The target is the biotin/lipoyl-binding protein from Shewanella.

Target sequence: MAEQVEVKIPGSVWKVLVEVGDKVEAGDVLFILEVMKTEVPHEAPIAGEITKIFIGEGSIVDAQDPAIEIS

Starting nanobody, numbered sequentially along its chain: QVQLVESGGGLVQAGGSLRLSCAASGSYDLFLEGGWYRQAPGKQRELVATITNASRTDYADSVKGRFTISRDNAKNTVYLQMNSLKPEDTAVYYCRHDLWGDGRVYDYWGQGTQVTVSS

Here is the predicted structure of the unmutated complex.
Amino acid sequence: MAEQVEVKIPGSVWKVLVEVGDKVEAGDVLFILEVMKTEVPHEAPIAGEITKIFIGEGSIVDAQDPAIEIS
Amino acid sequence: QVQLVESGGGLVQAGGSLRLSCAASGSYDLFLEGGWYRQAPGKQRELVATITNASRTDYADSVKGRFTISRDNAKNTVYLQMNSLKPEDTAVYYCRHDLWGDGRVYDYWGQGTQVTVSS
Repeated sequence: MAEQVEVKIPGSVWKVLVEVGDKVEAGDVLFILEVMKTEVPHEAPIAGEITKIFIGEGSIVDAQDPAIEIS
Repeated sequence: QVQLVESGGGLVQAGGSLRLSCAASGSYDLFLEGGWYRQAPGKQRELVATITNASRTDYADSVKGRFTISRDNAKNTVYLQMNSLKPEDTAVYYCRHDLWGDGRVYDYWGQGTQVTVSS
């Protein structure tokens, strides 16, 4: 079953460190959000393969927006 | 407060191999991305290879199939294995890391190591 990783708080996407097809482990950093001059890493909650990426570098995002799907 | 120290450069014959190391010393919380860049005399610095926290690697087209980037987390060290070296690989090679600590990403560079490939 697929797991959607959600954005934790509003901000802009500074860097996306994965691409579709990559395998990740729980705790791997998937993307980094910029919020008020701080950087907030978002980690994989489970191991799996990246199947979808809904965000891009520079995207403006809100809390609970889907960011990345892992299956 | 973090220093990157490159090693492994030198003079080698065409067709030979070298392994560059980039050791991070100092205090940080997360390794986000590391990589190698090179600059030949009279040319702009160019990206050679990168590796991310999730072990995603990327390579410049000119080195694909010949160079391999890797990381040893226990030693805080990123490596560049360079095989089938050519004279056009001659350059100063610099490592770069993006490291996260205290809510911020910091960008660090090494001082560079010379690689010279003789024909």

All structures and effects on binding described here are computed estimates, and none has been tested in an experiment.

## Round 1: positions 30, 53 and 104

Do Leu30→Glu, Asn53→Arg and Arg104→Leu give the target a stronger partner than the starting design? No, a weaker one is predicted, with no reliable binding pose.

In the starting design, the binder's Leu30 rests against the target's Pro41, Asn53 hydrogen-bonds to the backbone of target Val29, and Arg104 only grazes target Lys37 and Glu39. Putting charge at a nonpolar contact could be costly, as could replacing a compact hydrogen-bonding group with a long one, but the swaps cannot be judged separately. The starting design remains the template, the best design so far and the one the next round edits.

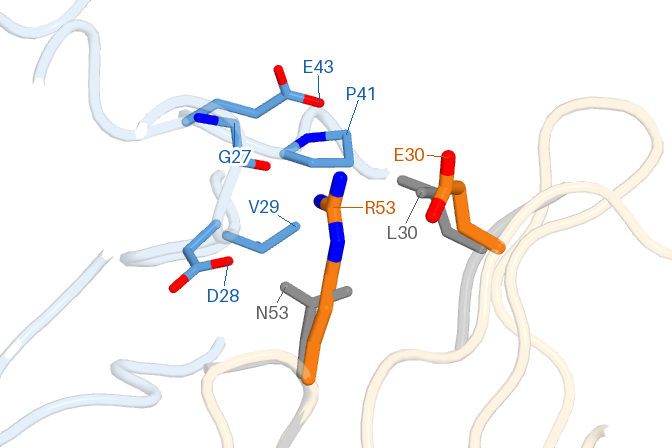
Asn53→Arg and Leu30→Glu are laid onto the earlier pose near target Asp28, Val29 and Pro41, with old side chains gray, new ones orange and target residues blue. These views use one predicted model apiece and draw its polar contacts as dashes; the text follows the consensus of the predictions, so the two can differ.

## Round 2: position 56

Real talk, is Arg56→His bad news for binding? No, good news: predicted binding rises sharply.

Arg56, in the binder's CDR2 loop, forms salt bridges with target Glu19 and Asp22. Histidine hydrogen-bonds to the same acids, and the binder's Thr52 gains a hydrogen bond to the backbone of target Leu17. The shorter, less flexible side chain may let the loop settle closer, which could be worth more than an exposed charge pair. His56 joins the template.

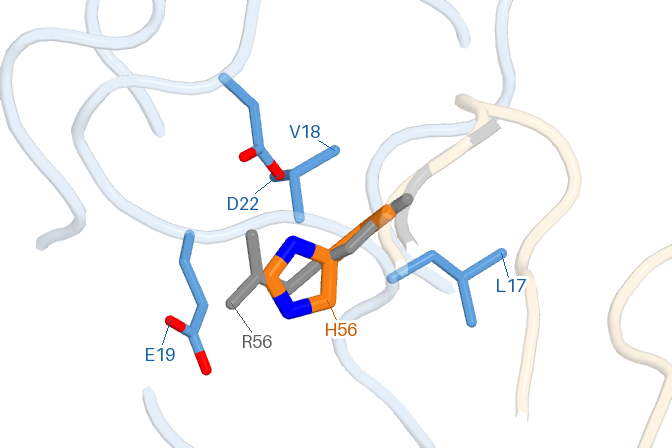
Arg56→His is shown with target Leu17, Val18, Glu19 and Asp22.

## Round 3: position 103

Is the Gly103→Ala variant a weaker or stronger partner for the target? Apparently neither, as the predictions are about level.

Gly103, in CDR3, makes a backbone-to-backbone hydrogen bond with Glu39 in a target strand. Alanine preserves it and adds a methyl group against target Thr38. There seems to be room for the methyl but little reward, and the template keeps glycine.

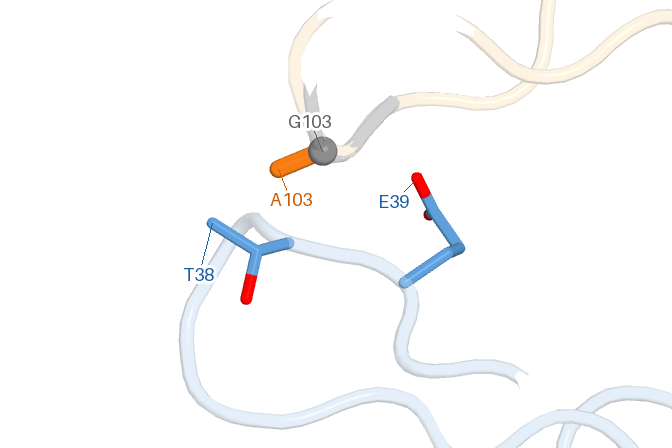
Gly103→Ala is shown with target Thr38 and Glu39.

## Round 4: positions 53, 56 and 100

After Asn53→Asp, His56→Ser and Trp100→Tyr, does the binder hold the target more or less avidly? Much less avidly, the modelling suggests, and its placement becomes uncertain.

Aspartate lacks the amide donor that asparagine can offer the backbone of target Val29. Serine may be too short to reach target Glu19 and Asp22. Tyrosine replaces a tryptophan that lies against target Pro41 and hydrogen-bonds to the Glu39 backbone. Any of these could contribute, and none is kept.

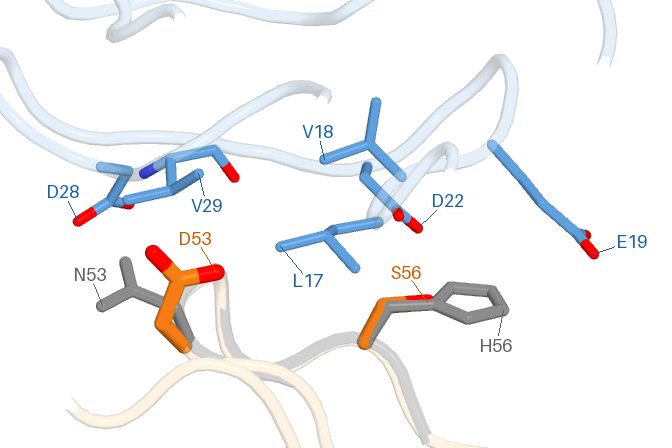
His56→Ser and Asn53→Asp are laid onto the earlier pose near target Glu19, Asp22, Asp28 and Val29.

## Round 5: position 53

Can you tell me whether Asn53→His damages the interface? Yes, binding is predicted to suffer badly.

The binder's Asn53 both touches target Val29 and bonds to its backbone, whereas the histidine variant finds no dependable pose. Histidine can also donate a hydrogen bond, so the trouble may lie in the size and geometry of its ring. Asn53 stays.

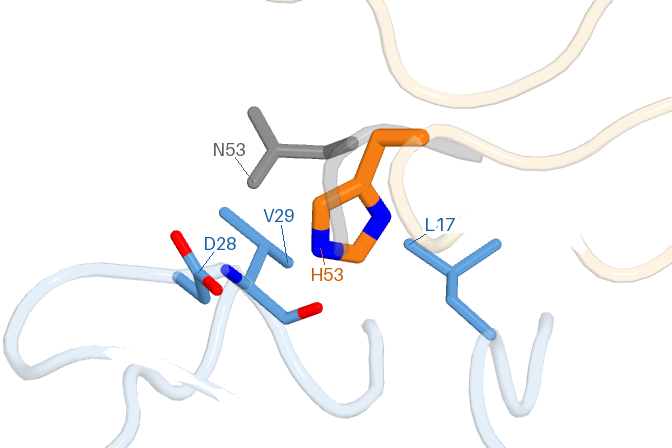
Asn53→His is shown with target Leu17, Asp28 and Val29.

## Round 6: positions 98, 101 and 103

Could you check whether Asp98→Asn, Gly101→Ser and Gly103→Ala make a stronger partner than the template? Yes, a stronger partner is predicted.

Within CDR3, Asn98 gives up the salt bridge to target Lys15 and only brushes that residue and Trp14. Position 101 has no lasting target contact before or after. Ala103 again touches target Thr38 and keeps the backbone bond to Glu39.

These contacts do not explain the gain. Since Ala103 alone was neutral, the other swaps or the combination may be responsible, perhaps through loop shape. All three enter the template.

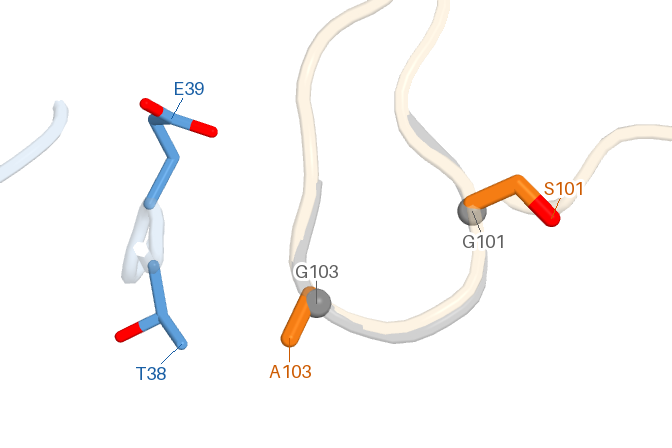
Gly103→Ala and Gly101→Ser are shown with target Thr38 and Glu39.

## Round 7: positions 30, 32 and 104

Are Leu30→Phe, Leu32→Tyr and Arg104→Asn bad news for binding? Yes, predicted binding drops steeply, and no convincing complex emerges.

In the template, the binder's CDR1 leucines meet nonpolar residues: Leu30 touches target Pro41, and Leu32 touches target Val29 and Ile32. The binder's Arg104 now hydrogen-bonds to the backbone of target Lys37. Aromatic rings may crowd the leucine sites, and asparagine may fall short of Lys37, though no single cause is isolated. The template is unchanged.

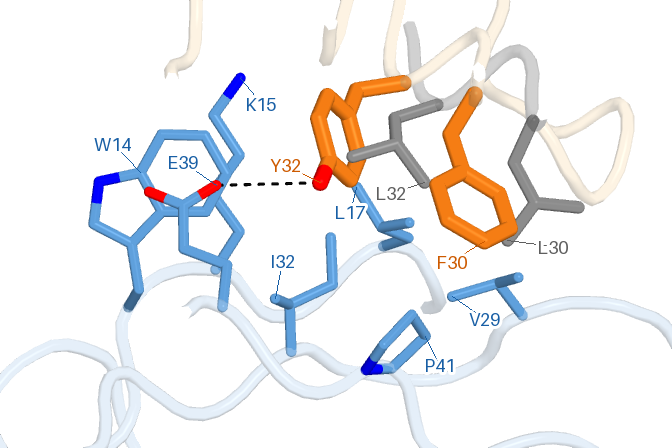
Leu32→Tyr and Leu30→Phe are shown with target Val29, Ile32 and Pro41.

## Round 8: position 100

Is the Trp100→Glu variant a weaker or stronger partner? Far weaker, it appears from the prediction, which leaves the pose unresolved.

The binder's tryptophan offers a broad face to target Pro41 and can donate a hydrogen bond to the Glu39 backbone. A glutamate side chain does neither, and it brings negative charge close to target Glu39 and Glu43. These differences probably account for the loss, and Trp100 is retained.

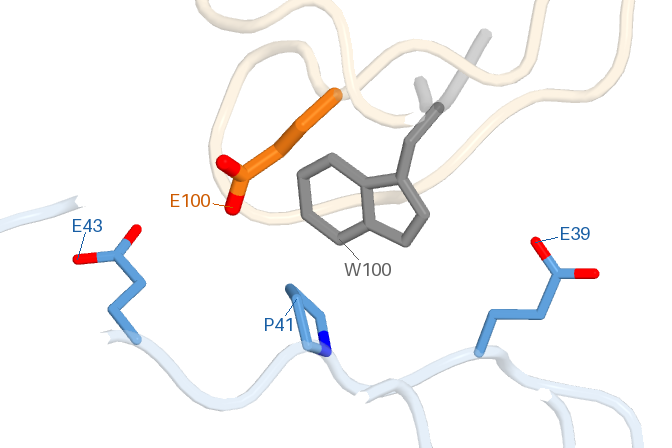
Trp100→Glu is shown with target Glu39, Pro41 and Glu43.

## Round 9: position 54

After Ala54→Arg, does the binder grip the target more or less avidly? Far less avidly, by prediction, with no trustworthy pose.

Ala54, in CDR2, sits against target Asp28. An arginine beside an aspartate might promise a salt bridge, but the space seems to suit only a very small side chain. The template keeps alanine.

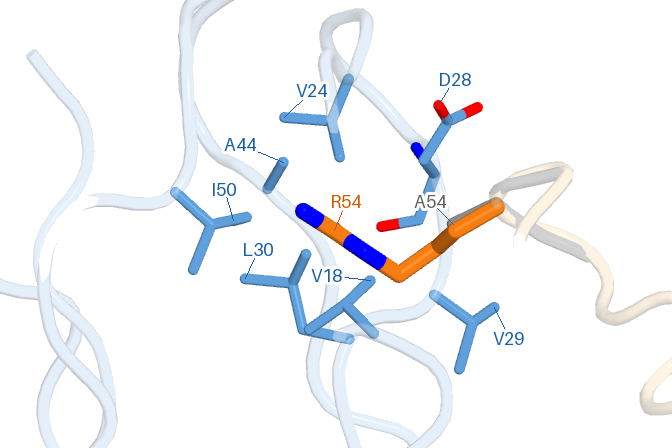
Ala54→Arg is laid onto the earlier pose near target Val18, Val24, Asp28 and Val29.

## Round 10: position 53

Would you be able to say whether Asn53→Met harms the interface? Yes, the modelled binding suffers heavily, and the binder has no settled position.

Methionine could in principle make a nonpolar contact with target Val29, but it cannot replace asparagine's hydrogen bond to that backbone. Together with histidine, it suggests that this site needs a compact polar group. The swap is dropped.

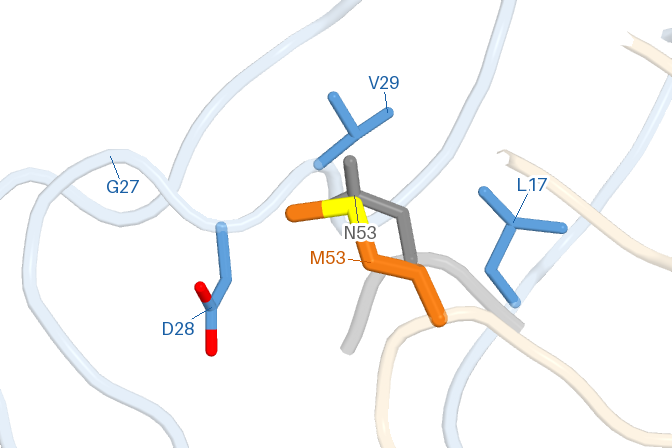
Asn53→Met is shown with target Leu17, Asp28 and Val29.

## Round 11: position 32

If you have time, could you check whether Leu32→Ile gives the target a stronger partner than the template? Yes, the computed result is a stronger one.

The binder's leucine touches target Val29 and Ile32, while the new isoleucine keeps only the contact with target Ile32. The contacts alone therefore do not explain the improvement. Isoleucine is similar in size and greasiness but branches nearer the backbone, which may steady CDR1 or improve its fit. It is carried into the template.

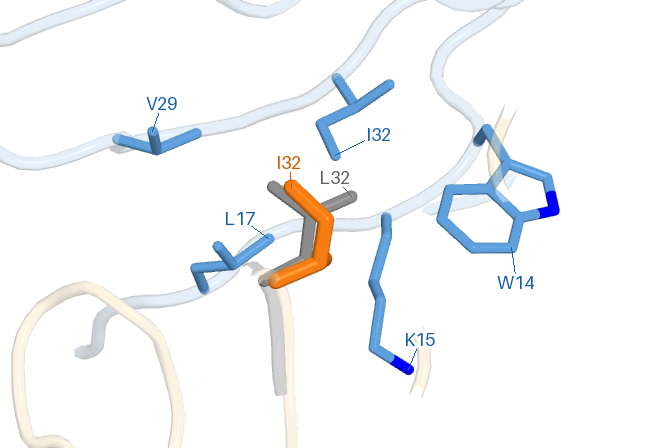
The binder's Leu32→Ile is shown with target Leu17, Val29 and Ile32.

## Round 12: position 54

Real talk, is Ala54→Arg bad news on the updated template? Yes, predicted binding suffers severely.

As in round 9, replacing the small methyl against target Asp28 leaves no credible pose. The change in CDR1 apparently does nothing to make room here, so Ala54 stays.

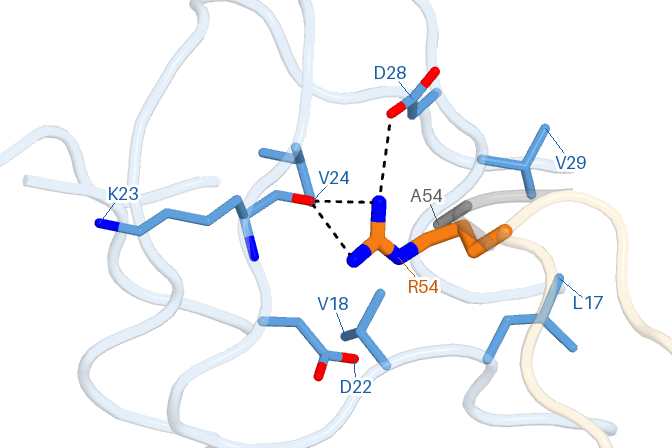
Ala54→Arg is shown with target Val18, Asp22, Asp28 and Val29.

## Round 13: positions 103, 104 and 105

Is the variant with Ala103→Ile, Arg104→Glu and Val105→Leu a weaker or stronger partner? Much weaker, the computation indicates, with its docking left in doubt.

This stretch of CDR3 follows the target's backbone. Ala103 and Val105 hydrogen-bond to target Glu39, Arg104 bonds to target Lys37, and Val105 also leans on target Trp14. Larger side chains could push the chains apart, while glutamate removes a donor and adds an acid near Glu39. Their separate effects are unknown, and all three are set aside.

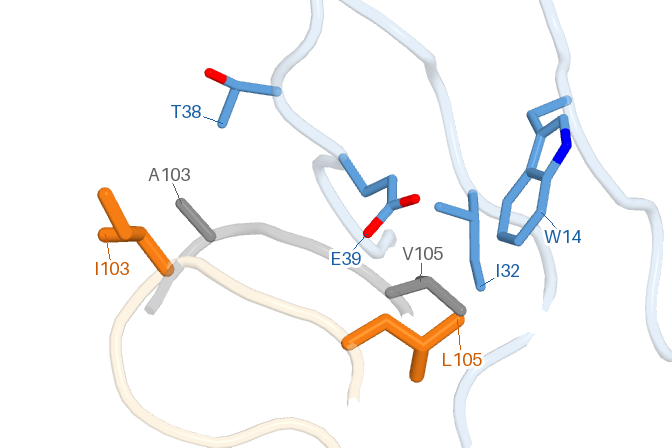
Val105→Leu and Ala103→Ile are shown with target Trp14, Thr38 and Glu39.

## Round 14: position 53

After Asn53→Ser, does the binder bind more or less avidly? Less avidly, it seems from the model.

Serine keeps both the contact with target Val29 and the bond to its backbone. Elsewhere, the binder's Ile32 gains contact with target Leu17 and Val29, and Asn98 bonds to target Lys15, so the contacts do not account for the decline. A small polar group seems enough to preserve the pose, but asparagine may fit more exactly, and it remains in the template.

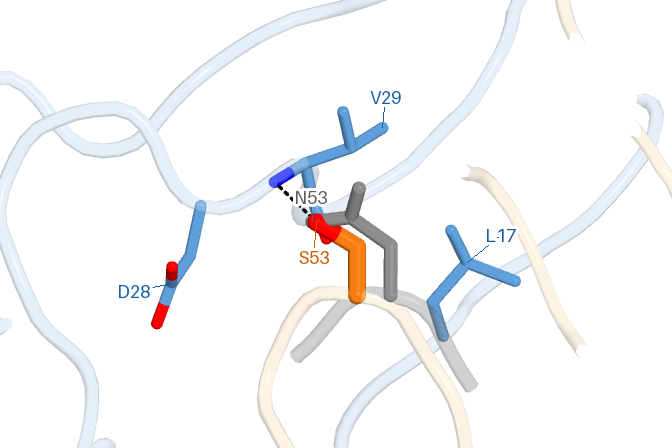
Asn53→Ser is shown with target Leu17, Asp28 and Val29.

## Round 15: position 54

Could you tell me whether Ala54→Ser damages the interface? Yes, binding is expected to suffer greatly.

Serine still touches target Asp28 and even adds a hydrogen bond to the backbone of target Leu17, so the loss is not evident from the contacts. Shedding the hydroxyl's water in a tight space may cost more than the new bond repays. With arginine also faring poorly, this site appears to prefer something small and nonpolar. Alanine is kept.

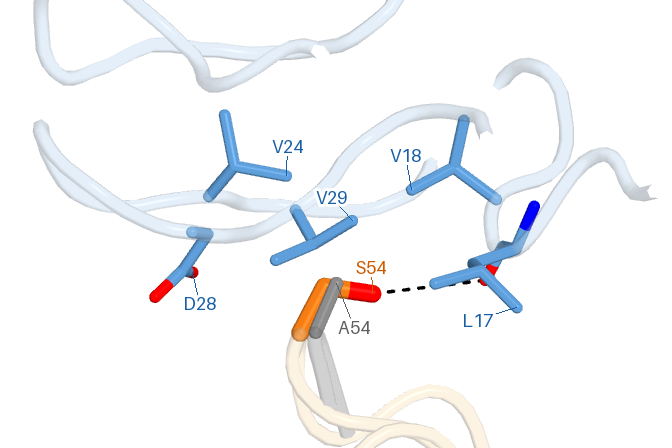
Ala54→Ser is shown with target Leu17, Val18 and Asp28.

## Round 16: position 105

Does Val105→His give the target a stronger partner than the template? No, a far weaker one is predicted.

Histidine retains valine's contacts with target Trp14 and Glu39, including the backbone hydrogen bond, and the binder's Ile32 gains contact with target Trp14 and Lys15. However, the binder's Trp100 loses its bond to the Glu39 backbone. The larger, more polar ring may shift CDR3 enough to disturb that anchor. Val105 stays.

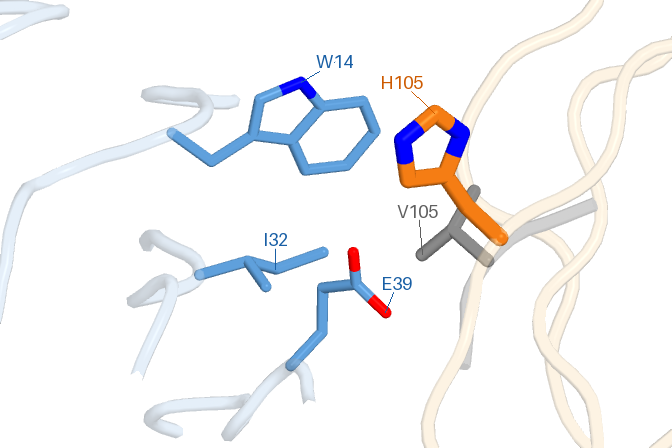
Val105→His is shown with target Trp14, Ile32 and Glu39.

## The best design and what the target wants

The best design is the template from round 11, carrying Leu32→Ile, Arg56→His, Asp98→Asn, Gly101→Ser and Gly103→Ala. It is predicted to bind far better than the starting nanobody, with a confidently modelled interface.

Final sequence: QVQLVESGGGLVQAGGSLRLSCAASGSYDLFIEGGWYRQAPGKQRELVATITNASHTDYADSVKGRFTISRDNAKNTVYLQMNSLKPEDTAVYYCRHNLWSDARVYDYWGQGTQVTVSS

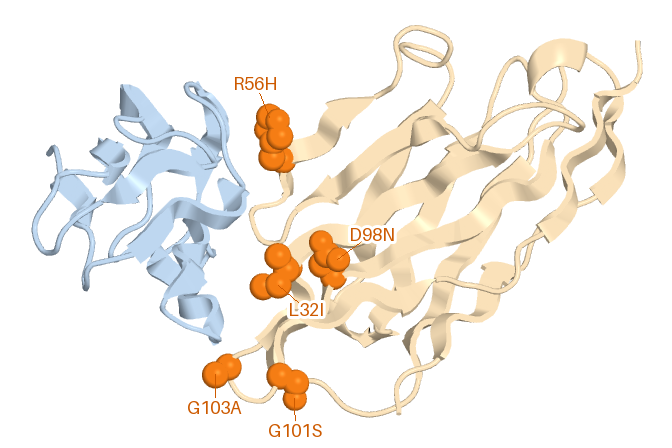
The whole final complex is shown with the target pale blue, the binder pale orange and the side chains that differ from the start as orange spheres.

In CDR1, the predictions favor medium-sized aliphatic side chains, with Leu30 against target Pro41 and isoleucine at binder position 32 against target Ile32. The binder's Glu33 pairs with target Lys15 in both the starting and final designs, though it is never varied.

In CDR2, they favor a close fit. Thr52 and Asn53 bond to the backbones of target Leu17 and Val29, Ala54 sits beside target Asp28, and histidine suits target Glu19 and Asp22 better than arginine does.

In CDR3, they favor Trp100 against target Pro41, a small residue at 103 and a compact nonpolar one at 105, all three hydrogen-bonded to target Glu39. Arg104 reaches the backbone of target Lys37, although no round tests it alone.

The predictions argue against bulk at binder positions 53 and 54, even a small hydroxyl at 54, an acid at 100 and a polar ring at 105. On this target, they reward side chains that fit closely and preserve the bonds to its backbone, while an extra contact or salt bridge is no guarantee of a better design.